# Mutating a nanobody against a YdhG-like domain-containing protein

The site on this YdhG-like domain-containing protein from the Terrabacteria group mixes acidic and basic side chains with a few nonpolar ones. A binder has to cover these helices and loops while compensating the polar groups that it shields from water.

Target sequence: MTTQEVDAWMDRYDNPKREVVQRVRHILLAADDRIDECIKWDTPTFLYKGNLASFYPNSLDHVTLVFHHGQRIPGKFSRLEDDGGERRIMRIASFEEAEELRDEIEEIVQAWIRLREGAASERVR

Starting nanobody sequence: QWQLVESGGGLVQAGGSLRLSCTASGFTRRIAEMGWYRQTAGNEREWVAFIHYTGYTFYADSVKGRFTISRDNAKNTVYLQMNSLKPEDTAVYYCAAVVPRGRYSTDPRNTYWGQGTPVTVSS

Structure prediction before any mutation:
């Protein structure tokens, strides 16, 4: 159901970087089968026990991926840019760059899952 | 045990065609996408084409319009139709399968590789 919502959003998304967004979406989902997707804030959003990332859809010359809790994700990720506060930003200009970033995106996903597994065990009343 | 079995490589004249196939078996988890990379001696593998399980396809700029990727879900097989071949297409072509990690996965990788099938395009 929620994948159908994101597919519908992708079908209506009239942007030169549409195929790059689709590639980044596929990379995120293929990193771990526990990652879910939905539409939040009128944009594709990826989640596992909390919001991991959303696309910022308005740029014409690159894809912007916003990691809502990027400060809290453990690890060193050279392509995450500080946006002030807790958020981190990844900018991706092309399909080829998405492929170059695949390993880093996958590691971010795994680090997020480990973080949320620890947080889930601590959420006892 | 998982397998990726490629076939269809060989020697062909420039301007000719080849059809590669790759059959996946023994994977216990869903394959999210399959496709091909190619490699020449002394260089890194380069991406050629992918097909996602939803049917979405992607092509490297160097092969667009000449190569077509397709799949037969009933056979867990992907095909790469390579037309208008050039000497620059000479490489070992590797089938790749992407399988998402899951909660109980012990394998740290999510990309799995075939053994490779050589393609030689002579001028």

Numbering is sequential along each chain and follows no antibody scheme. Each mutant is made from, and compared with, the template, meaning the best design so far. All structures, and every gain, loss or lack of change, are computed rather than measured.

## R to K at position 103

Binder R103, in CDR3, forms a salt bridge with target E117, hydrogen-bonds to Y48 and packs against R34, close to the positive charges of both R34 and K49. With lysine here, predicted binding is about the same, and the template stays. K103 keeps only the packing, suggesting that the polar contacts bring little net benefit.

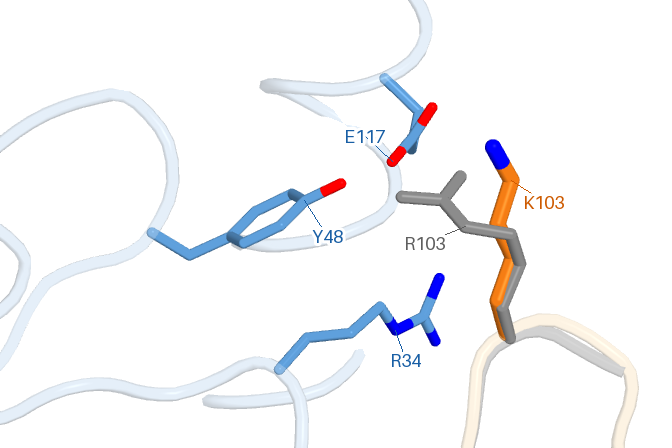
R to K at position 103, with the old side chain gray, the new one orange and target R34, Y48 and E117 blue. Throughout, dashed lines are the polar contacts of just the one model drawn; the text counts only contacts that most of the models share.

## E to Q at position 33

In CDR1, binder E33 forms salt bridges with target R23 and R102. The glutamine mutant is a far poorer predicted binder and is discarded. It cannot be placed reliably on the target. Since glutamine is similar in size, the missing negative charge is the likely cause.

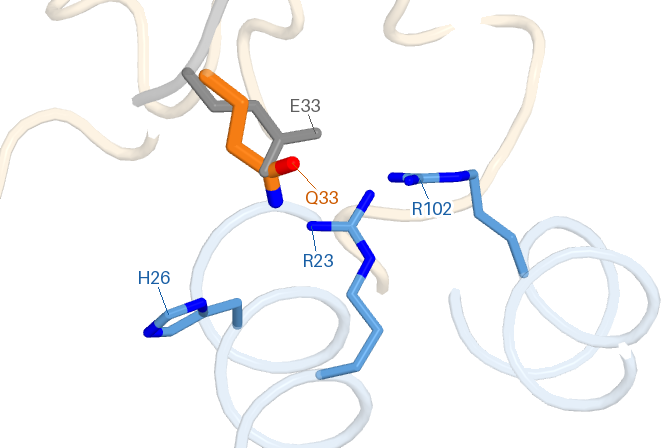
E to Q at position 33, overlaid on the template's pose beside target R23, H26 and R102.

## R to Y at position 101 and N to W at position 110

Binder R101 makes backbone-to-backbone hydrogen bonds with target A31 and D33 and rests against Q110. Binder N110, also in CDR3, hydrogen-bonds to target E106 and the A30 backbone. Making both aromatic gives a far poorer predicted binder, which is dropped. No dependable pose emerges. Added bulk may be responsible, but this mutant cannot show at which position.

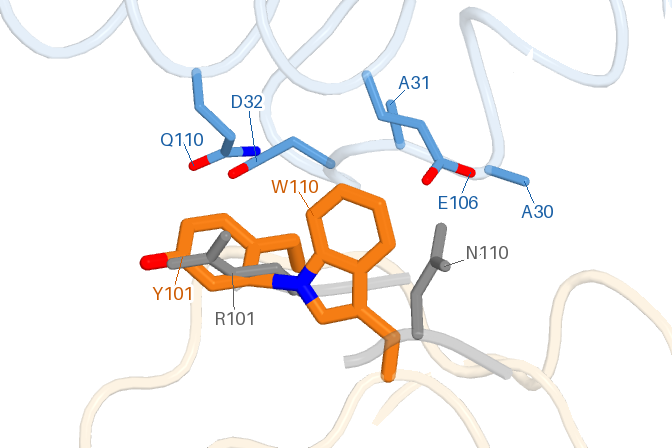
R to Y at position 101 and N to W at position 110, with target A30, A31, E106 and Q110.

## F to M at position 50 and Y to A at position 56

In CDR2, binder F50 lies against target R23 and E99, and binder Y56 against target Q22 and H26. The double mutant is a poorer predicted binder and is not kept. M50 retains only the R23 contact, and A56 has no consistent partner. Reduced aromatic packing at either or both positions probably explains the loss.

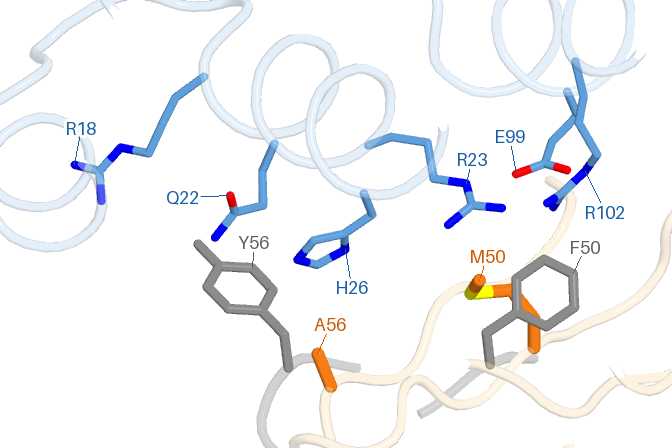
F to M at position 50 and Y to A at position 56, with target Q22, R23, H26 and E99.

## N to R at position 110

Arginine replaces binder N110, the hydrogen-bond partner of target A30 and E106. The result is a far poorer predicted binder, so asparagine stays. Although arginine could in principle pair with E106, the mutant has no credible pose. Together with the earlier tryptophan mutant, this suggests a spot suited to a short polar side chain.

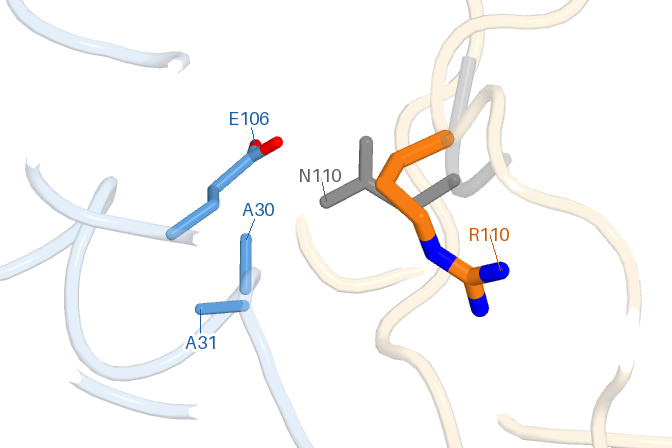
N to R at position 110, with target A30, A31 and E106.

## R to A at position 103 and N to R at position 110

Binder R103 contacts target R34, Y48 and E117, while binder N110 links target A30 and E106. Replacing both yields a far poorer predicted binder, and the template is retained. Its placement is again uncertain. Arginine at 110 causes such a loss alone, so the effect of alanine cannot be read.

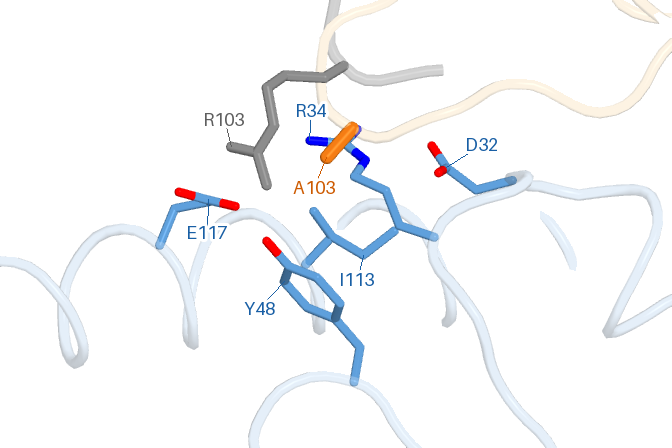
R to A at position 103, overlaid on the template's pose near target R34, Y48 and E117.

## P to R at position 100

Binder P100, in CDR3, sits against target A30, D32 and D33, where a helix gives way to a loop. Arginine makes the nanobody a far poorer predicted binder and is rejected. No reliable pose is found despite the nearby acids. Proline's compact ring may both fit this surface and hold CDR3 in shape.

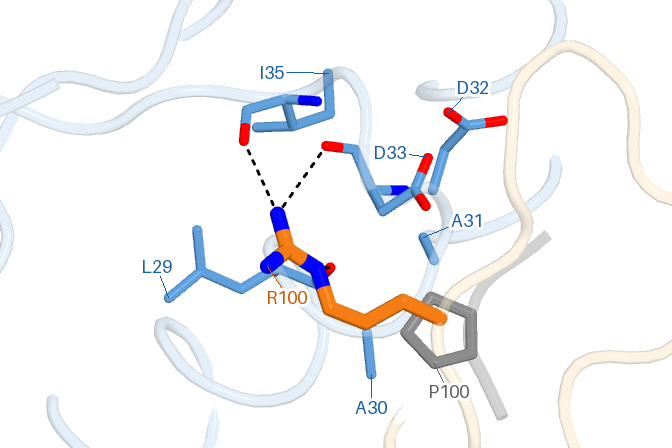
P to R at position 100, with target A30, D32 and D33.

## T to R at position 111

Binder T111, in CDR3, has no lasting contact with the target. The arginine mutant is a better predicted binder and becomes the template. R111 packs against target R102 and forms a salt bridge with target D103. Its longer reach apparently gains enough to outweigh the repulsion between the two arginines.

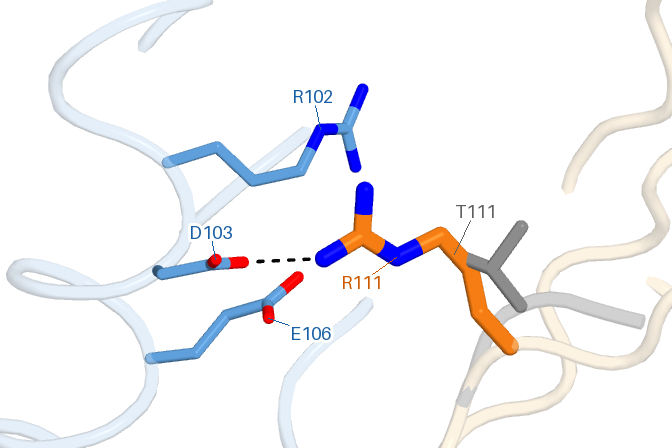
T to R at position 111, with target R102, D103 and E106.

## H to W at position 52 and T to D at position 54

In CDR2, binder H52 rests on target H26, while binder T54 has no regular partner. This mutant is a far better predicted binder, and both mutations join R111 in the template. W52 spans target H26, L29 and A30, and D54 lies near the like charge of target D7. Binder Y56 also gains hydrogen bonds to target R18 and E19 and packs against E19. The larger ring plausibly buries more nonpolar surface, although the two mutations are not separated here.

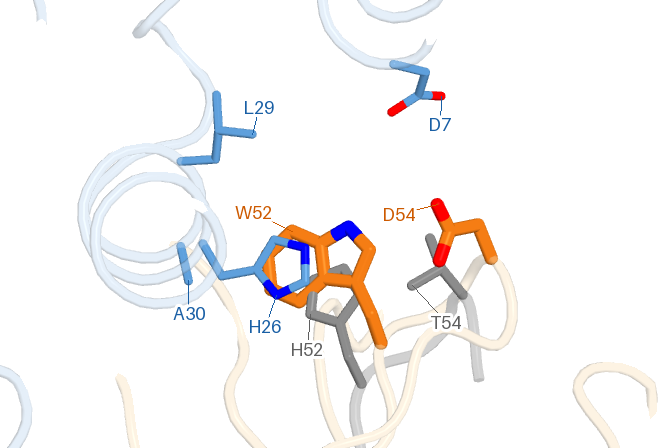
H to W at position 52 and T to D at position 54, with target D7, H26, L29 and A30.

## F to Y at position 58 and R to H at position 101

Binder F58, in CDR2, covers target Q22, R23, H26 and F95. Binder R101 pairs with the target backbone at A31 and D33 and touches Q110. The mutant is a comparable predicted binder and is not adopted.

Y58 adds packing with target E19 and hydrogen bonds to H26 and the Q22 and R23 backbone, while H101 keeps only the backbone pairing. Elsewhere in the binder, W52 gains a hydrogen bond to target H26, but Y56 loses its hydrogen bonds and F50 leaves target E99. These gains and losses may cancel.

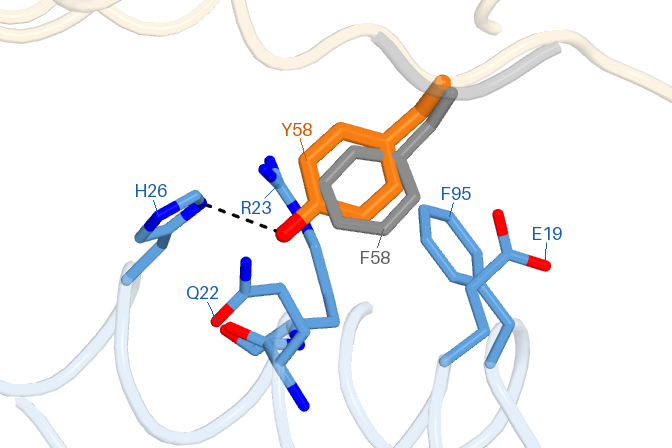
F to Y at position 58, with target E19, Q22, R23, H26 and F95.

## W to F at position 52 and R to D at position 111

Binder W52 covers target H26, L29 and A30. In this template, binder R111 lies against target R102 and near R23, without its earlier salt bridge. The two mutations produce a poorer predicted binder and are set aside. F52 reaches only H26, D111 merely grazes R102, and the contacts of binder N110 shift. Both new side chains are smaller, so lost packing at either could be responsible.

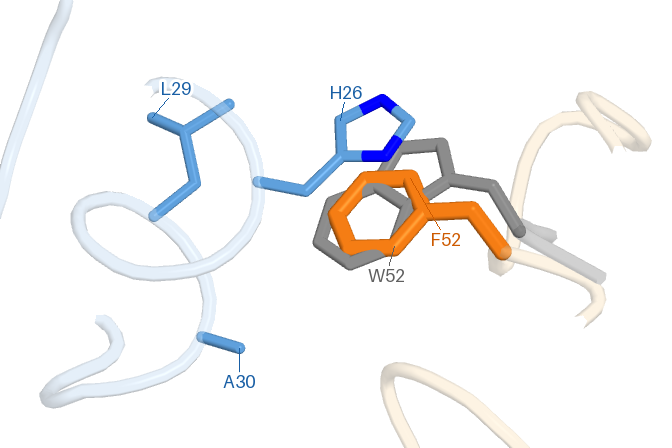
W to F at position 52, with target H26, L29 and A30.

## R to H at position 29 and W to S at position 52

Binder R29, in CDR1, forms a salt bridge with target D33, and binder W52 lies across target H26, L29 and A30. The mutant is a far poorer predicted binder, leaving the template unchanged. H29 has no stable contact, S52 only brushes H26, and binder Y56 loses its hydrogen bonds. Salt bridges gained elsewhere apparently do not compensate. Removal of the large ring is a plausible cause, though it is not isolated.

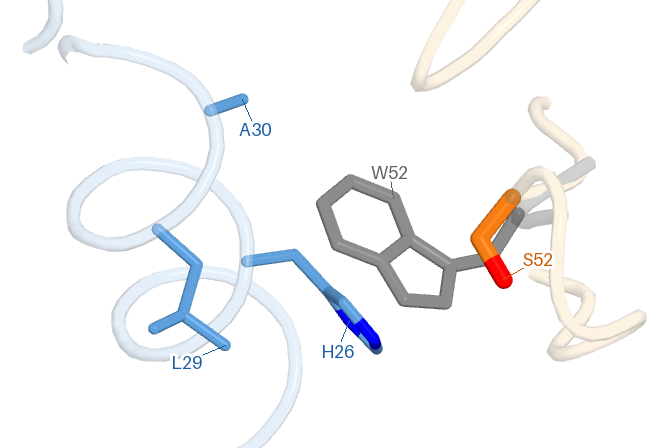
W to S at position 52, with target H26, L29 and A30.

## W to S at position 52 and R to L at position 103

Serine again replaces binder W52 over target H26, L29 and A30, now with leucine replacing binder R103 beside target R34, Y48 and E117. This too is a far poorer predicted binder and is discarded. S52 scarcely reaches H26, and L103 touches only R34. Binder Y56 trades target R18 and E19 for a hydrogen bond to D7. The mutation shared with the previous mutant points to position 52 as the likely cause.

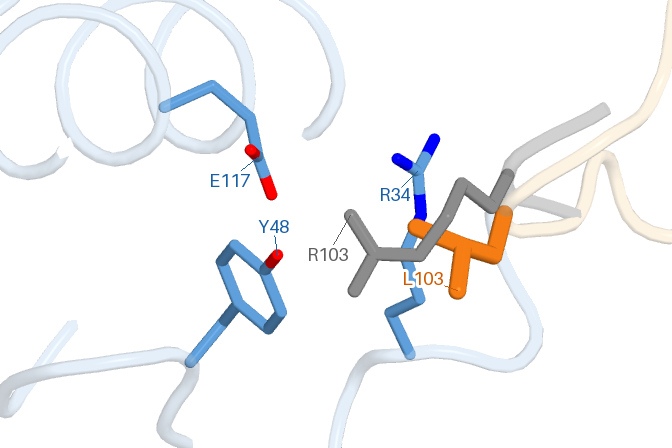
R to L at position 103, with target R34, Y48 and E117.

## G to Q at position 102

Binder G102, in CDR3, skims target D32, D33 and R34. Glutamine leaves predicted binding essentially unchanged, and glycine stays. Q102 makes only glancing contact with D33 and R34, so the added side chain seems to contribute little.

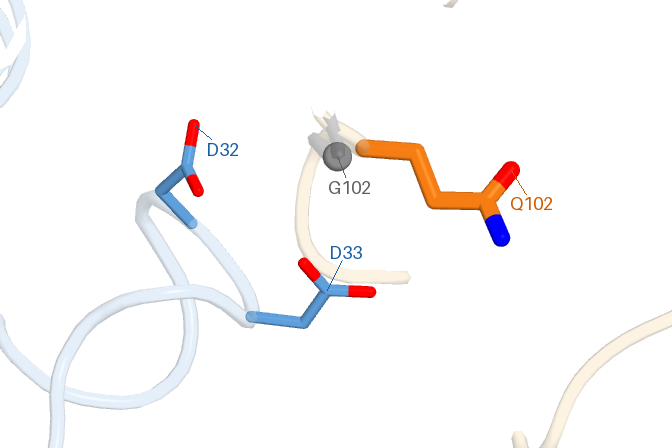
G to Q at position 102, with target D32 and D33.

## R to S at position 29 and R to Q at position 103

Binder R29 pairs with target D33, and binder R103 contacts target E117, Y48 and R34. The mutant is neither a better nor a poorer predicted binder, and the template stands. S29 has no persistent contact, and Q103 keeps only the packing against R34. Both salt bridges therefore appear dispensable, perhaps because water competes for them, which further implicates position 52 in the two S52 mutants.

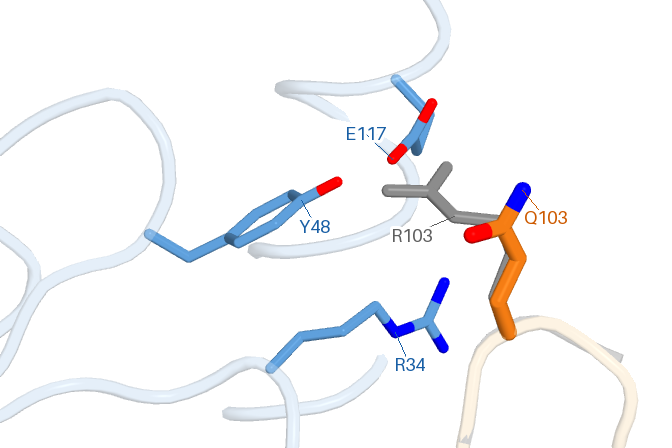
R to Q at position 103, with target R34, Y48 and E117.

## R to K at position 101

Binder R101 bonds to the backbone of target A31 and D33 and leans on Q110. Lysine gives a similar predicted binder and is not carried forward. K101 loses the Q110 contact but, like histidine, preserves the backbone bonds, which probably matter more than the side chain.

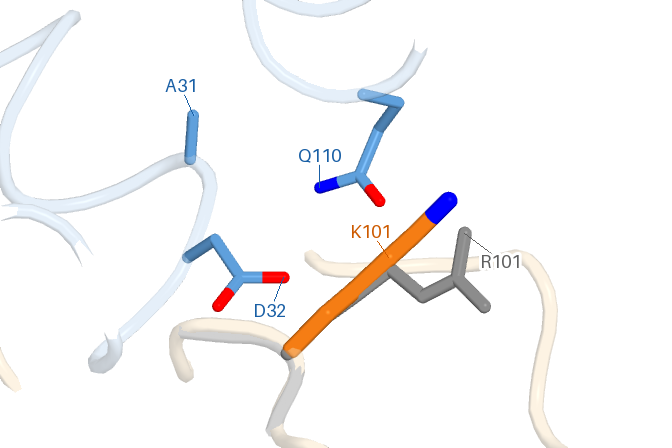
R to K at position 101, with target A31, D32 and Q110.

## The final design and what the target favors

The best design carries H to W at position 52, T to D at position 54 and T to R at position 111. It is a far better predicted binder than the starting nanobody, and its interface is modelled with confidence.

Final sequence: QWQLVESGGGLVQAGGSLRLSCTASGFTRRIAEMGWYRQTAGNEREWVAFIWYDGYTFYADSVKGRFTISRDNAKNTVYLQMNSLKPEDTAVYYCAAVVPRGRYSTDPRNRYWGQGTPVTVSS

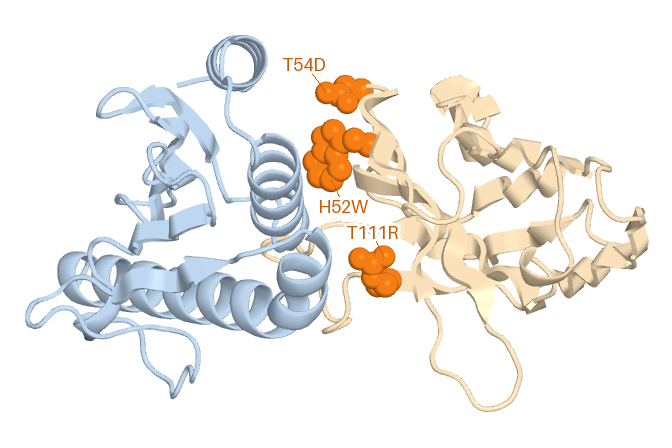
The final complex, with the target pale blue, the binder pale orange and the side chains that differ from the start as orange spheres.

The predictions favor broad aromatic cover of the target helix bearing H26, L29 and A30. On the binder, this means tryptophan at 52, supported by rings at 50, 56 and 58. They also favor an acid at 33 facing target R23, proline at 100, a short polar side chain at 110, and a long arginine at 111 reaching target R102. Binder D54 is never tested alone, so its value is uncertain.

There is more latitude at binder positions 29, 102 and 103, and at 101 provided its backbone pairing survives. The changes to avoid are shrinking the ring at 52, removing the rings at 50 and 56 together, neutralizing 33, and placing bulky side chains at 100 or 110, even where a nearby target acid seems to offer a salt bridge.